# Reading a minibinder interface on a HicB-family protein

The target is a predicted HicB-family nuclease of the RNase H fold from Cohaesibacter, or possibly one domain of it: MDYYIAEIEKDPDSTYGVSFPQLETVFSAGDSLDEAARNAAEALRLYFEDNPTERPVPWTMAEVVAIPDVQEDIHNGAVLVVIPYIEMTGRSVRANLTFDAGLLAAIDQDASNKNITRAAWLASAARTMLAG

The starting design is an 83-residue helical minibinder: PNFFFFRQLARTIKRLVDDEEELKEYEEAFDKVDDFDDEEFFELLKELAEVVIEKRAEEDGIRLKSANKFAFEVIEKAFEDNQ

In silico complex, binder last:
């Protein structure tokens, strides 16, 4: 599992914004640092789905902190966060799982409230747990 | 997050645009940004994102349409949340 470094900053009177120093076209946002980081992981996944053979070797933290623009942003309150990329095979497989009935009912209610499937809910939760 | 996005996009434009006349046009827009209302600022952000995506597609061979979709969705959501 590779990790790409994101820069996260909160604008005055606004939400958190995310960019990747290495991946200049990838942006994300969120109402909290945790939400912005989760959305950044999804952004990273979507970006590499469109470019599966062009995934670069992640820059190191040392390389990123050496960038003058990044240093300026950190001085003014930005933070660097490591964002996981979960390598996708691009292939769906069927799995049979057993859950506590009460837990599964709660999952299904939350999925319904968000207008997503049980499978999508579980995949999202798994990505979140793997990201940390 | 739109000011953060603007700062990052403007820096990227200055690195990617080699043509002096083209760069001058962007720098003129950057000088006026303090006078923009929210809609003018949002439209500038979209234009900058599109330029960055097009320049990177030319250099790295990425699929322009998919990259455009994600950047615009993030910027549009940030704009809608600030209305």
């Amino acid at each position: 599992m590779d990790y790409y470094i994101a820069e996260i900053e909160k604008d005055p009177d606004s939400t958190y914004g995310v960019s990747f120093p290495q991946l200049e076209t990838v942006f994300s946002a969120g109402d909290s640092l945790d939400e912005a980081a989760r959305n950044a992981a999804e952004a990273l996944r979507l970006y590499f789905e469109d470019n599966p053979t062009e995934r670069p070797v992640p820059w190191t933290m040392a390389e990123v902190v050496a960038i003058p623009d990044v240093q300026e942003d950190i001085h003014n309150g930005a933070v660097l966060v490591v964002i996981p990329y979960i390598e996708m095979t691009g292939r769906s497989v069927r799995a049979n799982l057993t859950f506590d009935a009460g837990l599964l009912a709660a999952i299904d209610q939350d999925a319904s409230n968000k207008n997503i499937t049980r499978a999508a809910w579980l995949a999202s939760a798994a990505r979140t747990m793997l990201a940390g | 997050p739109n000011f953060f996005f603007f700062r990052q996009l403007a820096r990227t434009i200055k690195r990617l645009v080699d043509d002096e006349e083209e760069l001058k046009e962007y720098e003129e827009a950057f000088d006026k940004v303090d006078d923009f209302d929210d809609e003018e600022f949002f439209e500038l952000l979209k234009e900058l994102a599109e330029v960055v995506i097009e320049k990177r597609a030319e250099e790295d061979g990425i699929r322009l349409k998919s990259a455009n979709k994600f950047a615009f969705e993030v910027i549009e959501k940030a704009f809608e949340d600030n209305q």

The site spans strands, loops and helices of the target. Its strands present Gly17, Val18 and Ser19, flanked by the acidic Glu7, Glu9 and Asp11. Nearby lie Glu24, Thr25 and Phe27, with Tyr47, Asp50, Asp69, Glu72 and Asp73 on surrounding helices. Every mutation is made in the binder, on the best design so far.

All structures and outcomes here are computed, not measured, so real binding may differ.

## 1. What does F4Y do?

Phe4, in the binder's first helix, lies against target Glu7, Glu9, Gly17, Val18 and Ser19, and makes a backbone hydrogen bond to Asp11.

Prediction: The mutant scores level with the starting design, which is kept. Tyrosine preserves the packing and adds hydrogen bonds to target Glu7 and Ser19, but binder residues 2 and 4 lose their backbone bonds to Asp11. Gains and losses may cancel.

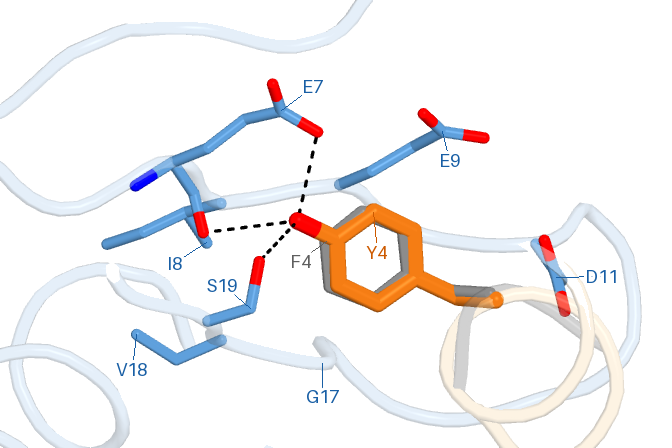
F4Y beside target Glu7, Glu9 and Ser19, with the old side chain gray, the new one orange and target residues blue. Only one of the repeated predictions is pictured each time, with dashes for its possible hydrogen bonds; the text follows the consensus of the predictions, so the two can differ.

## 2. How do F4K, Q8N, T12N and F70I fare?

Phe4 covers the target's strands, while binder Gln8 touches target Ser19 and hydrogen-bonds to Asp73. Binder Thr12 meets target Glu24, and Phe70, in helix 4, rests on target Ala43 and Leu46.

Prediction: The combination falls far behind, with no reliable placement on the target. Losing the broad ring at position 4 is a plausible cause, though any of the mutations could contribute.

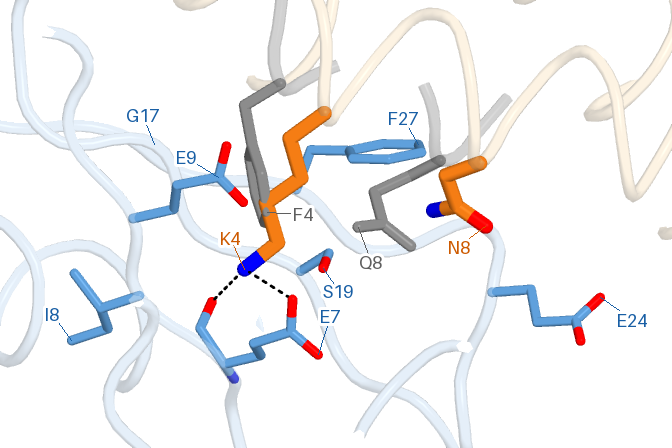
F4K and Q8N near target Glu7, Glu9, Gly17 and Ser19.

## 3. What about R7Y, I53L, A71Q and N82S?

Binder Arg7 forms salt bridges with target Glu9 and Asp73, and Ile53, in helix 3, leans on target Thr25. In helix 4, Ala71 and Asn82 only graze target Thr25 and Ser14, respectively.

Prediction: This mutant scores far below the starting design, and its binding arrangement is uncertain. Tyrosine cannot replace arginine's charge between acidic residues, which may be part of the reason.

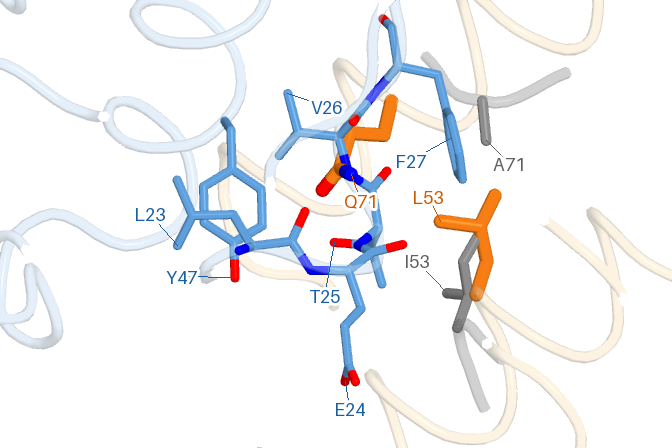
A71Q and I53L overlaid on the earlier design's pose, near target Thr25, Phe27 and Tyr47.

## 4. What happens with Q8S?

This mutation changes only Gln8, the binder residue that touches target Ser19 and hydrogen-bonds to Asp73.

Prediction: Q8S comes out behind. Serine only brushes target Ser19 and Phe27, and is probably too short to reach Asp73. Binder Pro1, Asn2 and Ile53 also lose contacts, and new packing by Ala67 and Phe70 apparently does not compensate.

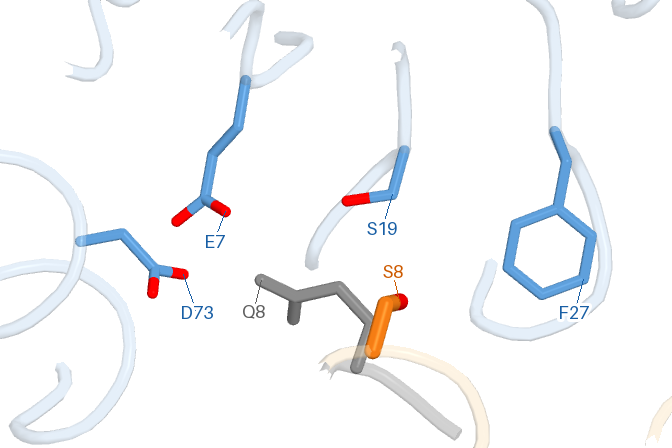
Q8S among target Glu7, Ser19, Phe27 and Asp73.

## 5. Where does N82Q land?

Asn82, next to the binder's C-terminus, makes only glancing contact with target Ser14.

Prediction: The result is essentially unchanged, so the starting design stays. The longer glutamine does settle against target Ser14, but this peripheral contact seems to add little.

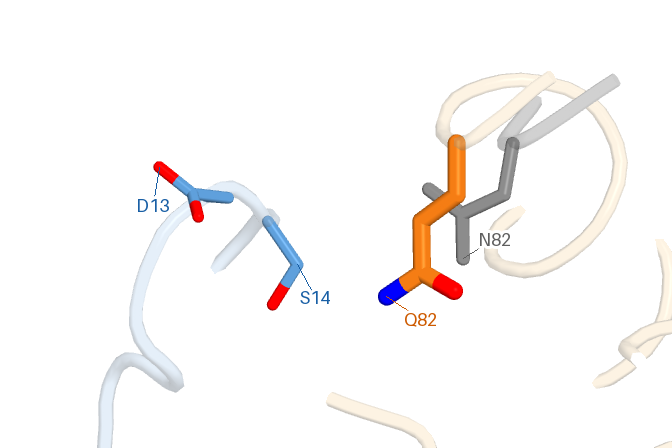
N82Q beside target Asp13 and Ser14.

## 6. How do F3M, F5L, Q8E and I53M combine?

Binder Phe3 makes a backbone hydrogen bond to target Asp11, and Phe5 lies on target Gly17 and Phe27. Binder Gln8 contacts target Ser19 and Asp73, while Ile53 touches target Thr25.

Prediction: Together they are predicted to be damaging. Met3 keeps the backbone bond and Met53 extends to target Phe27, but Leu5 loses that ring. Glu8 puts a negative charge close to target Glu7 and Asp73, so repulsion is a likely contributor.

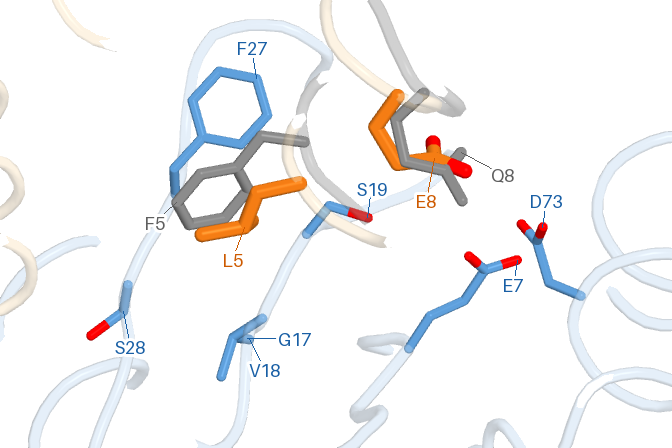
Q8E and F5L with target Glu7, Gly17, Phe27 and Asp73.

## 7. What comes of N68K?

Asn68 sits in the binder's fourth helix and has no lasting contact with the target.

Prediction: N68K comes out ahead and becomes the best design so far. Lysine makes no steady contact either, but a nearby binder loop gains some: Ile62 with target Thr25 and Tyr47, and Arg63 with Asp50. Extra positive charge may suit this acidic target, or the loop may settle differently; the contacts do not reveal the cause.

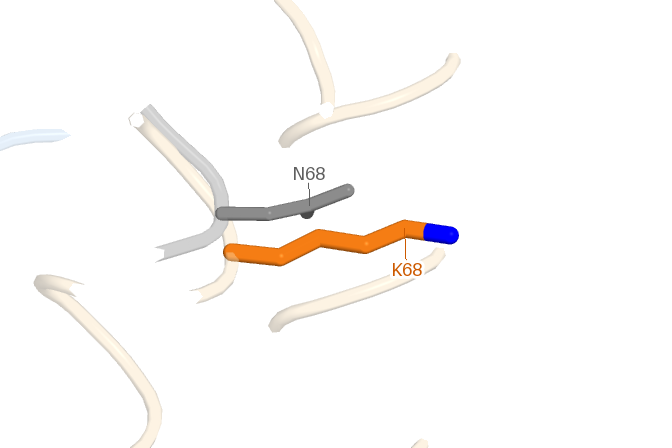
N68K, with no target residue close enough to be drawn.

## 8. And A67L?

Binder Ala67, next to Lys68, likewise has no persistent partner on the target.

Prediction: The mutant scores below the N68K design. Leucine reaches target Tyr47, but binder Ile62 loses Thr25 and Tyr47, and binder Ser66 stops packing against Asp50. The larger side chain appears to displace its neighbors.

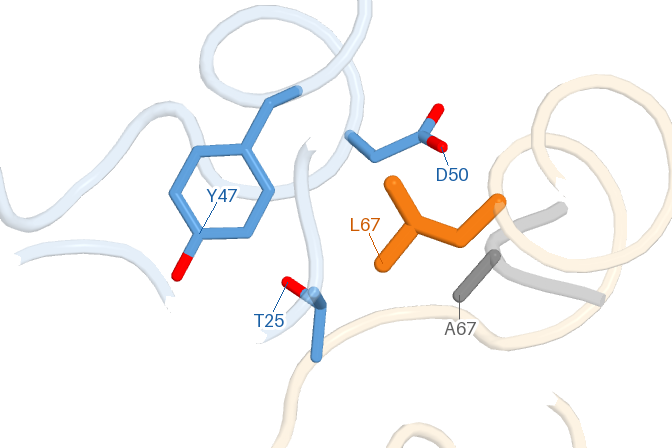
A67L near target Thr25, Tyr47 and Asp50.

## 9. What follows from N2S, F5V, R15Q and I62L?

Binder Asn2 makes a backbone hydrogen bond to target Asp11, and Phe5 covers target Gly17 and Phe27. Binder Arg15 pairs with target Glu24 and Asp69, while Ile62 touches target Thr25, Tyr47 and Asn51.

Prediction: This set trails by a wide margin. Ser2 and Gln15 make only faint contacts, Val5 keeps just target Gly17, and Leu62 just Asn51. Binder Arg11 also loses its salt bridge to target Glu72. The losses probably add up, but their shares cannot be separated.

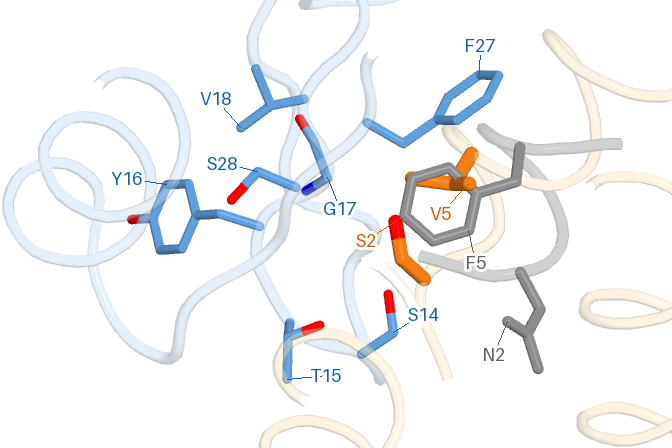
F5V and N2S near target Ser14, Thr15, Gly17 and Phe27.

## 10. What does R15Y change?

Arg15, in the binder's first helix, forms salt bridges with target Glu24 and Asp69.

Prediction: On its own, R15Y is predicted to be damaging. Tyrosine hydrogen-bonds to target Asp69, but the salt bridges are gone, and binder Ile62 slips off target Thr25 and Tyr47. A neutral hydroxyl seems a poor substitute for positive charge here.

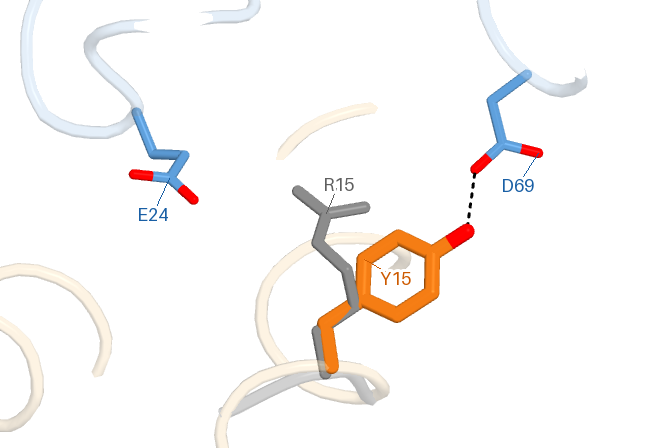
R15Y with target Glu24 and Asp69.

## 11. How do P1D, F5M, L9H and D60E do?

Binder Pro1 rests on target Thr15. Binder Phe5 and Leu9 share target Phe27, with Phe5 also covering Gly17. Asp60, in the binder's third helix, skims target Thr53.

Prediction: The mutant scores far below the best design so far and has no dependable docked position. Changing both partners of target Phe27 may disrupt a hydrophobic patch, though the other mutations cannot be excluded.

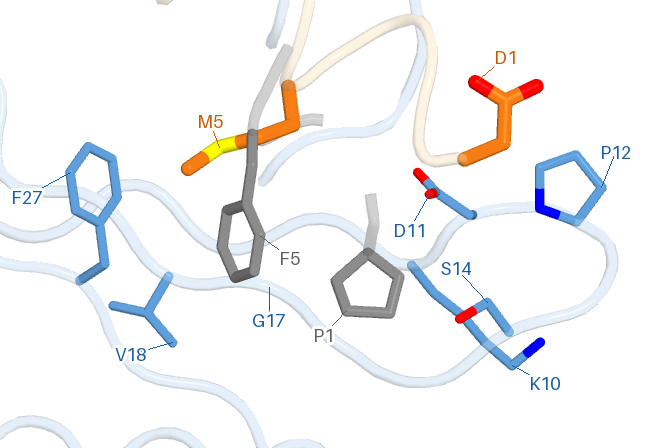
F5M and P1D superimposed on the earlier design's pose, near target Asp11, Ser14, Gly17 and Phe27.

## 12. What is the effect of F5H, L16M, I62L and F70L?

Binder Phe5 lies on target Gly17 and Phe27, while Leu16 has no steady partner. Binder Ile62 meets target Thr25, Tyr47 and Asn51, and Phe70 touches target Leu46.

Prediction: The combination is predicted to be advantageous, and all four mutations join N68K in the best design so far. His5 stays against target Phe27 and adds hydrogen bonds to the backbone of Val18 and Ser28. A flat ring with polar nitrogens plausibly suits this spot, where an aromatic side chain adjoins available backbone groups.

Binder Leu62 now touches target Asn51 and Glu54, while binder Leu64 takes over Thr25 and Tyr47. Leu70 meets target Ala43, and Met16 remains out of steady contact. No single mutation can be given the credit.

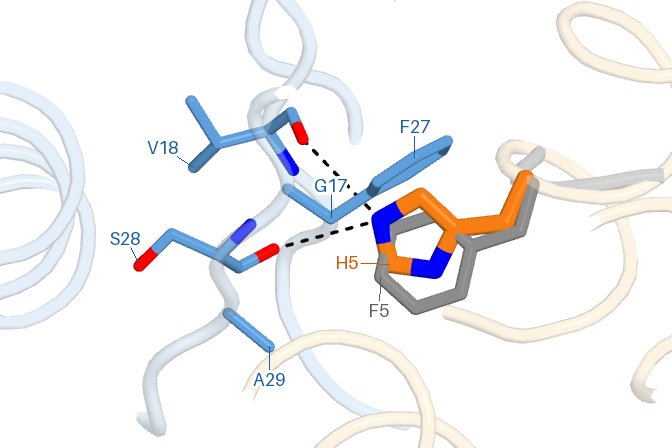
F5H beside target Val18, Phe27 and Ser28.

## 13. What happens with R56A?

Arg56, in the binder's third helix, forms a salt bridge with target Glu24 and lies against Thr25.

Prediction: R56A comes out behind. Alanine scarcely reaches target Thr25 and offers Glu24 no charge, suggesting that arginine's length, charge or both are useful here.

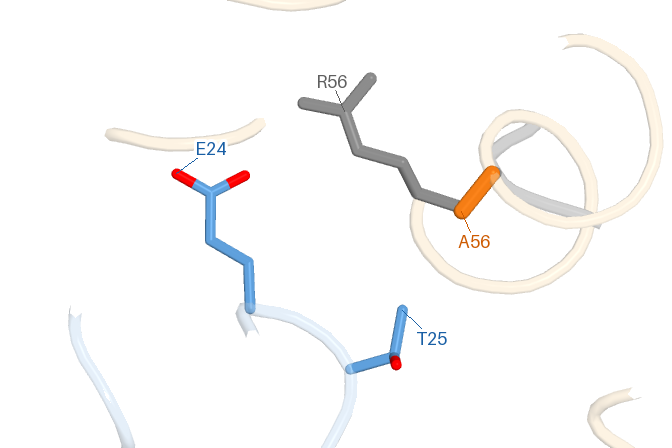
R56A next to target Glu24 and Thr25.

## 14. What about F4E, L9V, I53V and R63K?

Binder Phe4 spans the target's strands, Leu9 touches target Phe27, and Ile53 touches target Thr25. Binder Arg63 lies against target Asp50 and makes a backbone hydrogen bond to Asn51.

Prediction: These mutations are predicted to be severely damaging, leaving no trustworthy model of the complex. Glu4 would put a negative charge near target Glu7 and Glu9, and the smaller valines may leave gaps. Either could contribute.

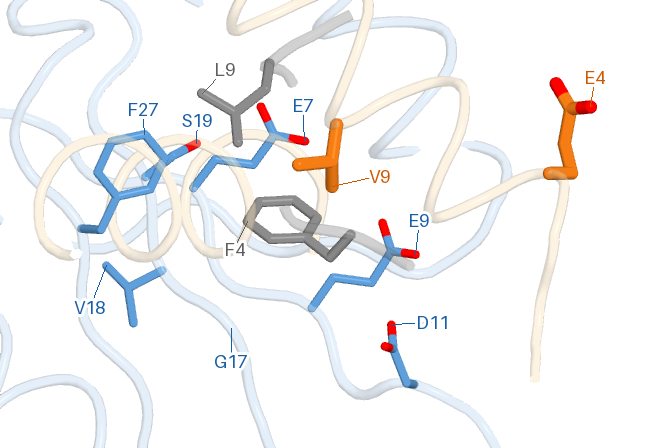
F4E and L9V laid over the earlier design's pose, near target Glu7, Glu9, Asp11 and Phe27.

## 15. Where do P1R, R56A, A67L and A71M land?

Binder Pro1 touches target Thr15 and Ala29, and Arg56 engages target Glu24 and Thr25. Binder Ala67 grazes target Thr25 and Asp50, while Ala71 sits against target Phe27.

Prediction: The mutant ends up far behind, without a convincing fit to the target. R56A and A67L each scored lower alone, and a methionine at position 71 may add crowding against target Phe27.

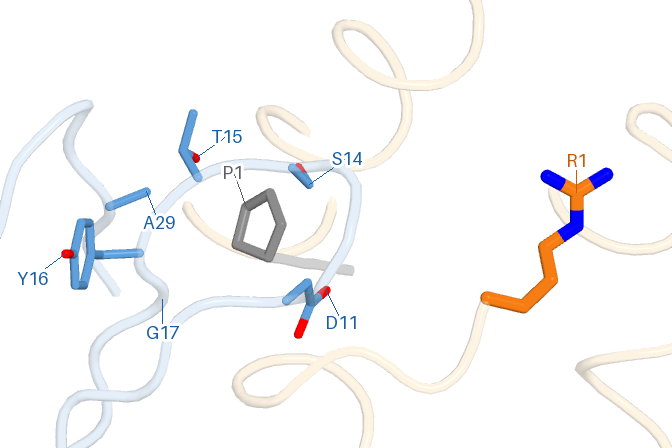
P1R placed on the earlier design's pose, near target Asp11, Thr15 and Ala29.

## 16. What does N2S do alone?

Asn2, at the start of the binder's first helix, makes a backbone hydrogen bond to target Asp11.

Prediction: It scores below the best design so far. Ser2 loses the bond and binder Phe3 stops packing on target Asp11, although binder Gln8 gains a hydrogen bond to target Glu7. Since the lost bond involves the backbone, asparagine may help by positioning the helix tip.

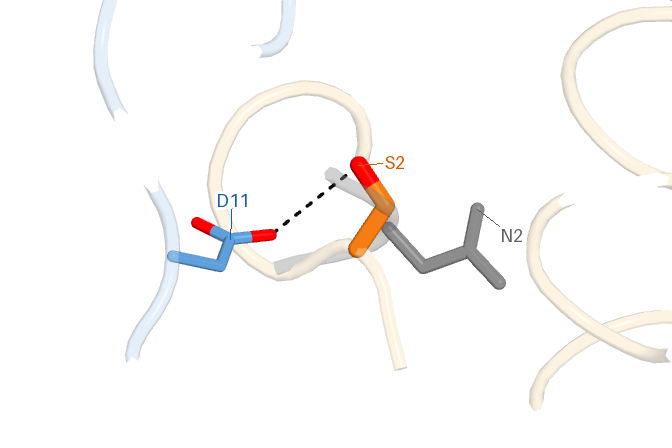
N2S beside target Asp11.

## The design that emerges

The overall best is mutant 12, carrying F5H, L16M, I62L, N68K and F70L. It scores far above the starting design, and its interface is predicted with confidence.

Its sequence is: PNFFHFRQLARTIKRMVDDEEELKEYEEAFDKVDDFDDEEFFELLKELAEVVIEKRAEEDGLRLKSAKKLAFEVIEKAFEDNQ

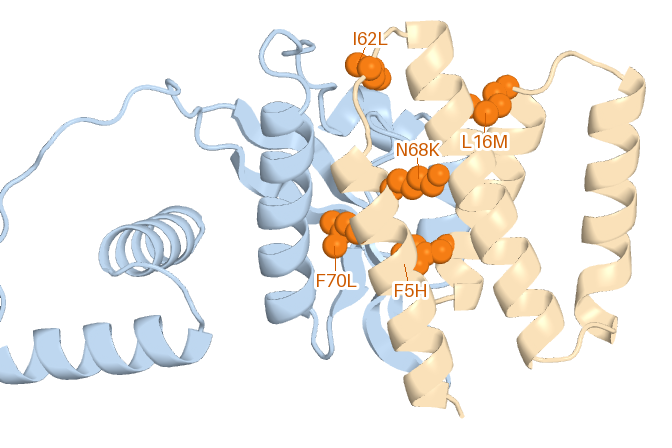
The final complex, with the target pale blue, the binder pale orange and the side chains that differ from the start as orange spheres.

## What this target wants from a binder

The predictions favor a first helix whose tip offers backbone hydrogen bonds to target Asp11, with asparagine preferred over serine at binder position 2. Position 4 takes an aromatic ring over the target's strands, either phenylalanine or tyrosine. His5 and Leu9 cover target Phe27, and His5 also bonds to the target's backbone, though it was only tested alongside other mutations.

Around that core, the predictions favor long, positive side chains. Binder Arg7, Arg11, Arg15 and Arg56 pair with the target's acidic residues, with single mutations supporting the last two. Position 8 seems to need a neutral polar side chain long enough to reach target Asp73. On the other flank, the binder's loop at positions 62 to 64 packs around target Tyr47, Asp50 and Asn51, and lysine is favored over asparagine at nearby position 68.

The changes to avoid, by these predictions, are removing the arginines' charge, shortening Gln8 and putting leucine at position 67. Charged residues at position 4 and an acid at position 8 also look risky, although that evidence comes only from combined mutations.